What makes a better minibinder against the surface-adhesin protein E-like domain from Stenotrophomonas sp. ATCM1_4?

The surface this binder covers is mostly helical. It has a greasy groove lined with valine, phenylalanine, leucine and isoleucine, two glycines that let a partner come close, an exposed tryptophan to one side, and a rim of acidic residues, a lysine and a short loop. The binder is a 67-residue minibinder. Whether each mutation helped, hurt or did nothing was decided by computation, and the structures are models too. Nothing here was measured, so whether any of these designs really binds is unknown.

Target (possibly one domain of the full protein): MDRGILAVLIGGLSVAAGQVSAQDSRWSYVGTSIESHMALDTQSVERSSAFTQAWVREESKDSTSHVVRRTQYRFDCPGRQIGTITSVSYAPSGAVSSTNTPSSVNMLPVVPDSMGENAWAMACPAESRPIGLKQVGDLGNRLRASDPNFQTKFEMIQDRVAWIQENLPATIWARAILEEWEKLP
Starting binder: MSEEEKKQDEEVRRFLRRARRMAERGESRDEILREARRLAESLGEDVEEVFDGLAFPVEVIVLRVNR

Structure prediction before any mutation:
Amino acid sequence: MDRGILAVLIGGLSVAAGQVSAQDSRWSYVGTSIESHMALDTQSVERSSAFTQAWVREESKDSTSHVVRRTQYRFDCPGRQIGTITSVSYAPSGAVSSTNTPSSVNMLPVVPDSMGENAWAMACPAESRPIGLKQVGDLGNRLRASDPNFQTKFEMIQDRVAWIQENLPATIWARAILEEWEKLP
Amino acid sequence: MSEEEKKQDEEVRRFLRRARRMAERGESRDEILREARRLAESLGEDVEEVFDGLAFPVEVIVLRVNR
């Protein structure tokens, strides 16, 4: 109860502050390669039953070239696939200098530990990708809201959760916790 | 895991060890949650969602120390 009340208050304050920040922060950091900085346009995300699509901006680190490229990617969120729809390069003046639109979208596996994985994770809904810290919080909120025995079960599972936290990477905690939760009477 | 996720995982583990020590010294849940918020802010985007993910293990730590 105290965590739920505190989380709601912090979530409410943080949702207001975080939503102001999210509404003011169109570009979410995807990553940095040797040559460039990359960010996803969070306002460009389009979702359909089959795919998710979003634009990613790439800016050269080389201050003398200042090349900007925007690529529209297609994501198969459950299948962990990524493909290029189109790529547009801009001159320093802001004018379009080239456009490359392949005749078909070639969907390839999202490579672990790649920029593509970062973009996929950002564009795809939490339910359709590997579980991490955001999923742990979402799981806790769902269980608290839907399980009338939440506090009792939380107390019963505490040692199992402590083991999970100490021994498994955070990316799989939500799945592991849910599996143990479902074993409880 | 991506390189960013590996760094996040390492920072989270270090934080949880600190949180356990704070709880063992008698520091309040609210004090520990403020540290969790500082970590979430330092990890960058999605601060509230990341904080929610940290708050769950903090509650486990507090529960186990006080039982």
């Amino acid at each position: 109860m105290d965590r739920g009340i505190l989380a709601v208050l912090i979530g409410g304050l943080s949702v207001a502050a975080g939503q102001v920040s999210a509404q003011d922060s169109r570009w979410s950091y995807v990553g940095t390669s040797i040559e460039s900085h990359m960010a996803l346009d969070t306002q460009s995300v389009e979702r359909s039953s089959a795919f998710t699509q979003a634009w990613v901006r790439e800016e050269s680190k080389d201050s003398t070239s200042h090349v900007v490229r925007r690529t529209q990617y297609r994501f198969d969120c459950p299948g962990r696939q990524i493909g290029t729809i189109t790529s547009v390069s801009y001159a320093p003046s802001g004018a379009v200098s080239s456009t490359n639109t392949p005749s078909s979208v070639n969907m390839l596996p999202v490579v672990p530990d790649s920029m593509g994985e970062n973009a996929w994770a950002m564009a795809c809904p939490a339910e359709s990708r590997p579980i991490g810290l955001k999923q742990v919080g979402d799981l806790g909120n769902r269980l608290r809201a839907s399980d009338p025995n939440f506090q009792t079960k939380f107390e019963m599972i505490q040692d199992r959760v402590a083991w999970i936290q100490e021994n498994l990477p955070a990316t799989i905690w939500a799945r592991a916790i849910l599996e143990e939760w479902e074993k409880l009477p | 895991m991506s390189e960013e996720e590996k760094k996040q995982d390492e920072e989270v583990r270090r934080f949880l060890r600190r949180a356990r020590r704070m709880a063992e010294r008698g520091e309040s849940r609210d004090e520990i949650l403020r540290e969790a918020r500082r970590l979430a802010e330092s990890l960058g985007e999605d601060v509230e969602e990341v904080f929610d993910g940290l708050a769950f293990p903090v509650e486990v730590i507090v529960l186990r120390v006080n039982r």

In the starting model, the binder's third helix did most of the work. Its F56, V60 and L63 sat among V136, G140, F154, V161 and I177 of the target, while R64 paired with the target's D159. The first helix placed V12 and L16 on W173, and R13 and D9 reached backbone in the stretch from Q165 to A170. Each round below tried one mutation on the parent, meaning the best design so far.

1. The mutation was L63R, near the end of the binder's third helix. L63 packed on the target's F154, E155 and Q158. If L63R is introduced into the binder, the prediction is that binding to the target will weaken, and by a lot. The parent stayed as it was. The model found no placement it could trust for R63, so there are no new contacts to read. A likely reason is that a long charged chain is a poor replacement for leucine against F154.

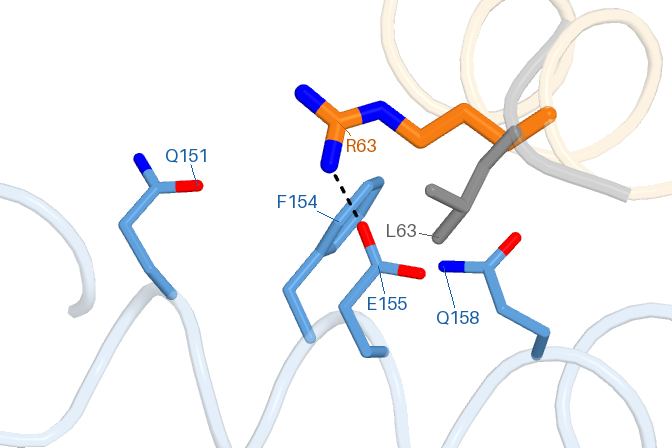
L63R in close-up, with the old side chain in gray, the new one in orange and target residues Q151, F154, E155 and Q158 in blue. Here and below, any dashes link polar atoms that lie close in one sampled model; the text counts only contacts that most of the models share.

2. Next came P57A, also in the third helix, where P57 packed on the target's Q165. P57A: a better binder, by prediction, and it became the new parent. A57 only grazed Q165, the whole pose shifted, and the salt bridge between the binder's D46 and the target's K134 disappeared. The contacts listed therefore don't explain the gain. Proline fits poorly inside helices, so alanine may simply have suited this one better.

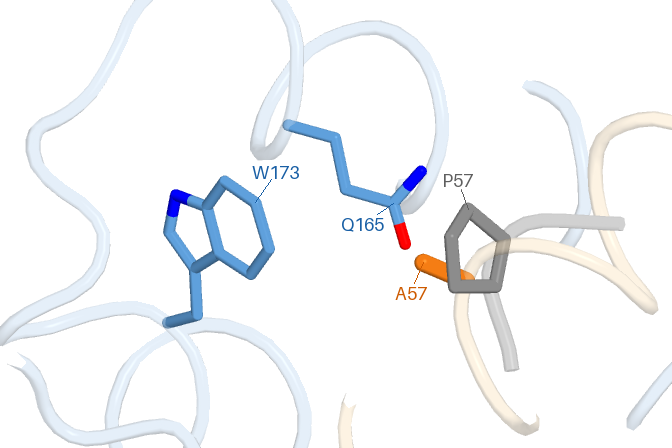
P57A in close-up, with target residues Q165 and W173.

3. R13H changed the first helix. R13's side chain hydrogen-bonded to the target's backbone at Q165, E166 and L168. Logged R13H. Predicted affinity for the target: improved, so the parent now carried P57A/R13H. H13 kept the backbone bonds at Q165 and L168 and gave up the one at E166. Nearby, the binder's R20 gained a salt bridge with E166, and D9 now packed on P169. Perhaps the shorter histidine left E166 free to pair with R20.

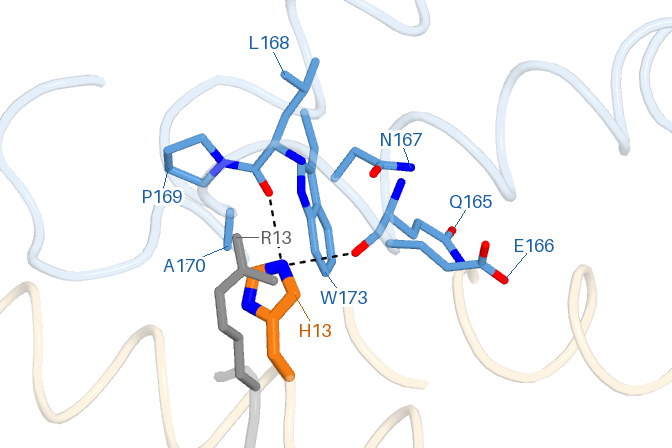
R13H in close-up, with target residues Q165, E166, N167, L168, P169, A170 and W173.

4. E45K sat in the loop before the third helix, where E45 had no lasting contact with the target. With E45K introduced, binding to the target was predicted to stay about the same, and the parent was kept. K45 just reached the target's E127. The charges are opposite, but so slight a touch probably counts for little.

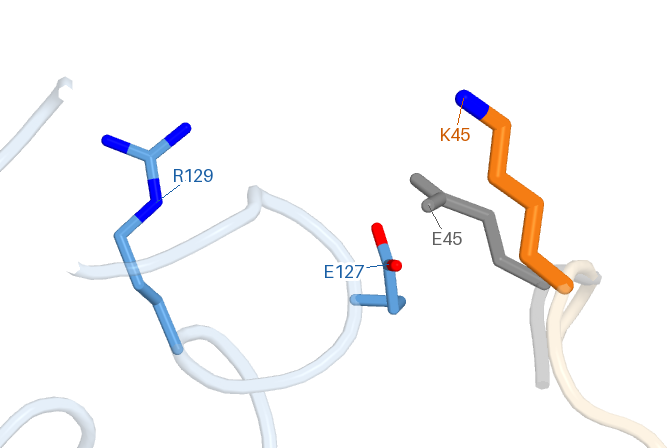
E45K in close-up, with target residues E127 and R129.

5. V50S was in the third helix, where V50 packed on the target's L133. V50S: no real change in predicted binding, and the parent was not replaced. S50 still packed on L133. Serine is smaller and more polar than valine, so this spot probably sits at the edge of the greasy patch, where such a loss is tolerated.

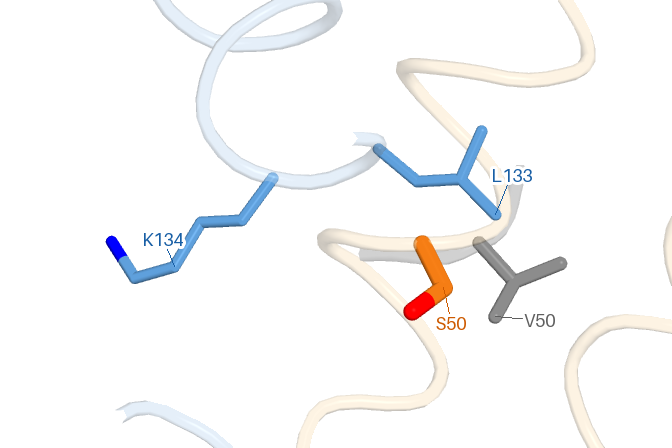
V50S in close-up, with target residues L133 and K134.

6. F56R hit the middle of the third helix. In the parent, F56 packed on the target's V136, G140, F154 and I177. Logged F56R. Predicted affinity for the target: much worse, so the parent stood. No reliable pose came out for R56. The likely reason is that a charged side chain cannot replace a large aromatic one among such nonpolar neighbors.

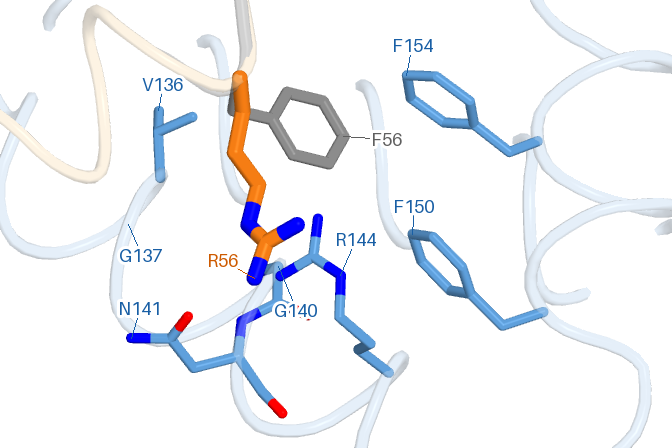
F56R laid onto the parent's pose, with target residues V136, G137, G140, N141, R144, F150 and F154.

7. L43F was in the second helix, where L43 made only a faint contact with the target's L133. If L43F is introduced, binding to the target is expected to stay about the same, and the parent was retained. F43 packed on I131 instead. Both side chains are large and nonpolar, which may be why the swap was neutral.

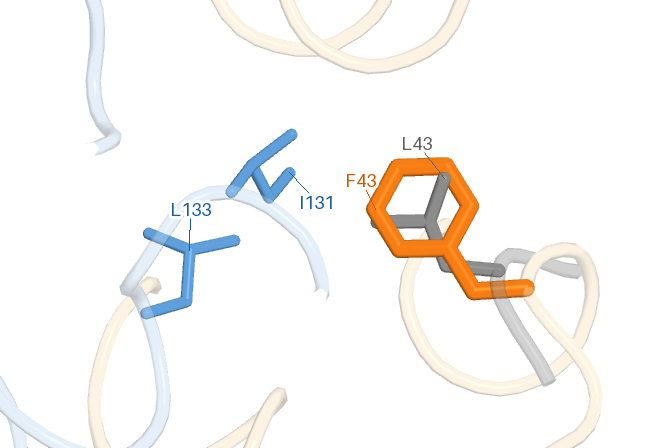
L43F in close-up, with target residues I131 and L133.

8. Q8E was in the first helix, and Q8 lightly touched the target's I131. Q8E: a worse binder, according to the prediction, and the parent did not change. E8 actually packed more fully on I131, so the contacts alone don't account for the drop. One possibility is the cost of setting a negative charge against a nonpolar isoleucine.

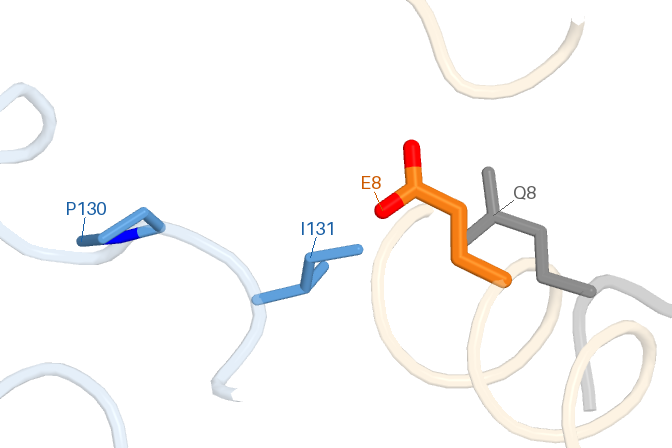
Q8E in close-up, with target residues P130 and I131.

9. L63Y returned to the position from round 1, where the parent's L63 still packed on F154, E155 and Q158 of the target. Logged L63Y. Predicted affinity for the target: worsened, though not as severely as with arginine, and the parent remained. Y63 held on to E155 and Q158 but lost F154, while the binder's V60 picked up Q158. Tyrosine is bulkier than leucine and carries a polar group, so it was probably a poorer match for F154.

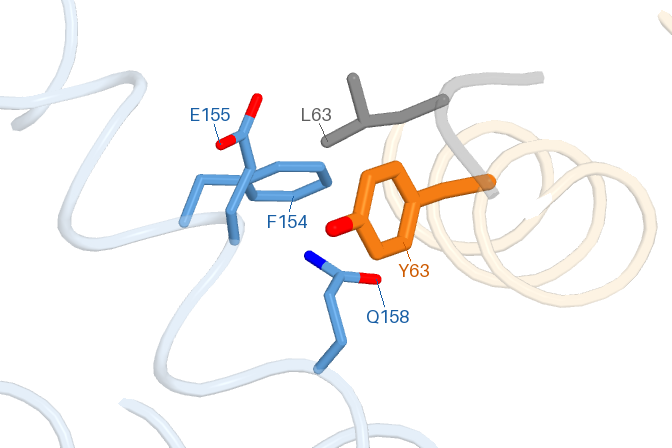
L63Y in close-up, with target residues F154, E155 and Q158.

10. G53D put a side chain where the third helix had none. G53 lay lightly against the target's L133, V136 and G137. Introducing G53D was predicted to weaken binding to the target severely, and the parent was kept. D53 gave no dependable pose. Aspartate adds both bulk and charge at a close, largely nonpolar contact, and either could be to blame.

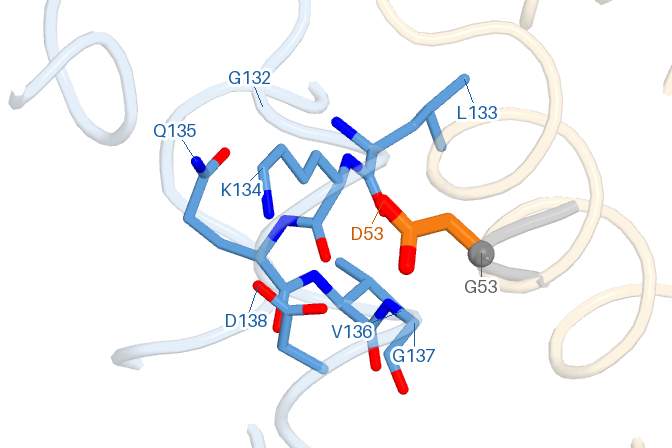
G53D laid onto the parent's pose, with target residues G132, L133, K134, Q135, V136, G137 and D138.

11. L43N went back to the second helix, where L43 just brushed the target's L133. L43N: a much worse binder, as predicted, and the parent held. N43 brushed I131 instead. Trading one faint contact for another doesn't explain so large a drop. Since phenylalanine was tolerated here, the loss of nonpolar character is the likelier cause, perhaps through the binder's own packing.

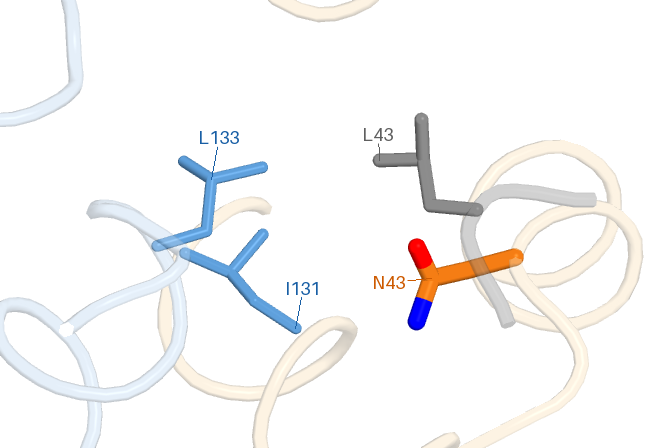
L43N in close-up, with target residues I131 and L133.

12. R20E reversed a charge on the first helix. R20 formed the salt bridge with the target's E166 that had appeared in round 3. Logged R20E. Predicted affinity for the target: worsened, with no change of parent. E20 ended up near E166, negative beside negative, so a lost attraction replaced by repulsion is the natural reading.

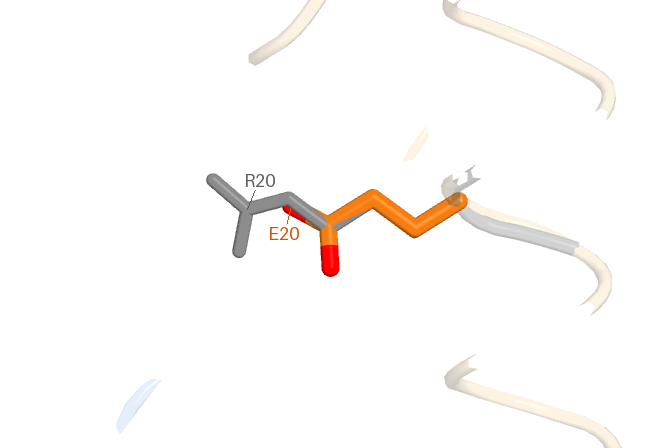
R20E, with the old binder laid onto the new pose; no target residue is close enough to be drawn.

13. L43H was another mutation of the residue that only skimmed the target's L133. If L43H is introduced into the binder, binding to the target is predicted to weaken, and the parent was left alone. H43 had no lasting contact with the target. Like asparagine, histidine is more polar than leucine, which fits the idea that this position wants a nonpolar side chain.

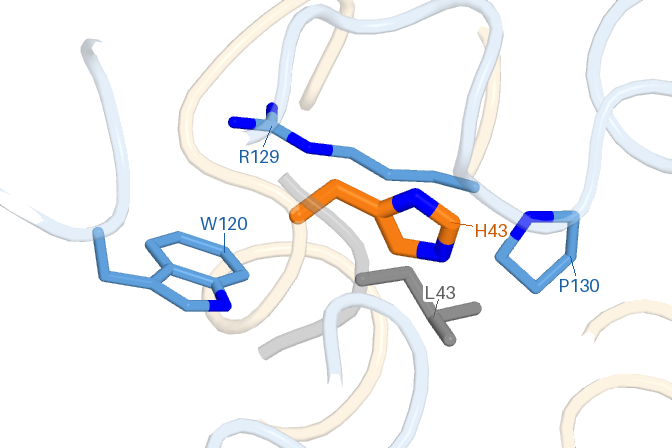
L43H, with the old binder laid onto the new pose and target residues W120, R129 and P130.

14. D52L was in the third helix. D52 packed on the target's G137 and hydrogen-bonded to N141. D52L: a far worse binder in the predictions, and the parent stayed. L52 only skimmed G137 and N141, although V60 gained a contact with Q158. Leucine cannot make the side-chain hydrogen bond that aspartate made, and that is probably a good part of the loss.

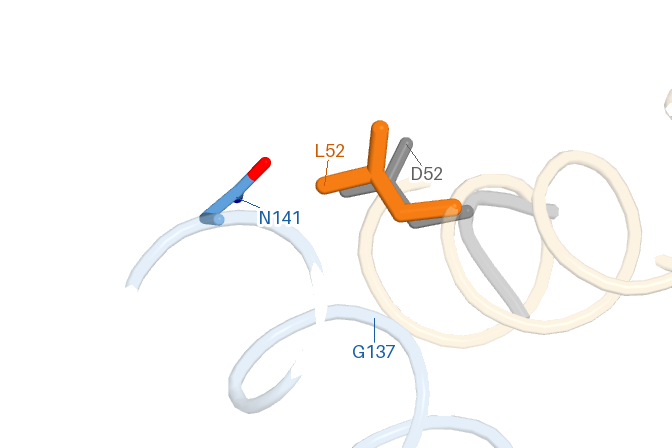
D52L in close-up, with target residues G137 and N141.

15. V60A trimmed a side chain in the third helix. V60 packed on the target's F154, V161 and A162. Logged V60A. Predicted affinity for the target: strongly reduced, so the parent was unchanged. A60 kept only V161, and the neighboring L63 let go of E155 and Q158. The backbone of R64 gained a hydrogen bond to Q158, which evidently did not make up for it. Alanine is probably too small to fill this space.

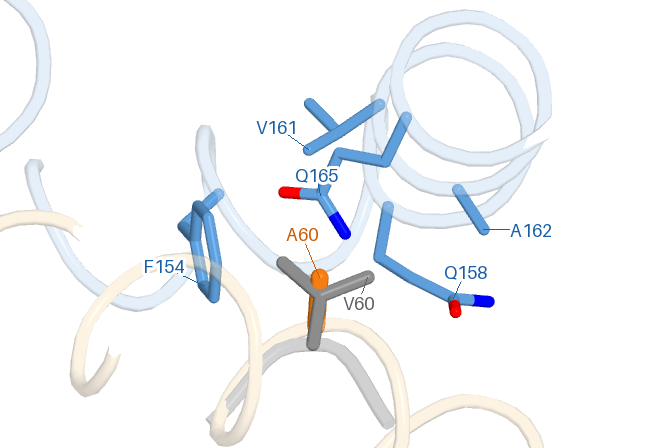
V60A in close-up, with target residues F154, Q158, V161, A162 and Q165.

The overall best was therefore the parent from round 3, the starting design with P57A/R13H. It was predicted to be a far better binder than the start, and its modelled interface is a confident one.

Final binder: MSEEEKKQDEEVHRFLRRARRMAERGESRDEILREARRLAESLGEDVEEVFDGLAFAVEVIVLRVNR

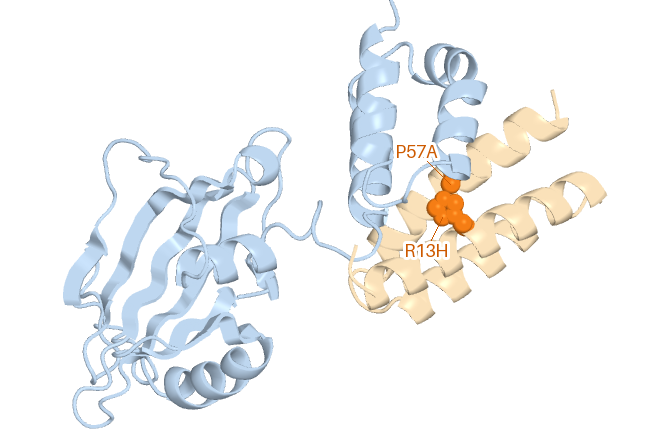
The whole final complex, with the target in pale blue, the binder in pale orange and the side chains that differ from the start as orange spheres.

So what does this target want? The predictions favor a nonpolar ridge on the third helix. F56 should stay large and greasy against V136, G140, F154 and I177, V60 needs more bulk than alanine, and L63 did better as leucine than as tyrosine or arginine. G53 is best left without a side chain, at least not a charged one. Not everything there should be greasy, though: D52 appears to earn its place through N141.

On the first helix, position 13 favors a side chain that can hydrogen-bond to the backbone at Q165 and L168, with histidine predicted to beat arginine. R20 should keep its positive charge facing E166, and a negative charge at position 8, beside I131, is best avoided. L43 should stay nonpolar even though it hardly meets the target. Alanine is favored over proline at 57, for reasons the contacts don't settle. Positions 45 and 50 tolerated the one change tried at each, so they look like the freer places to experiment.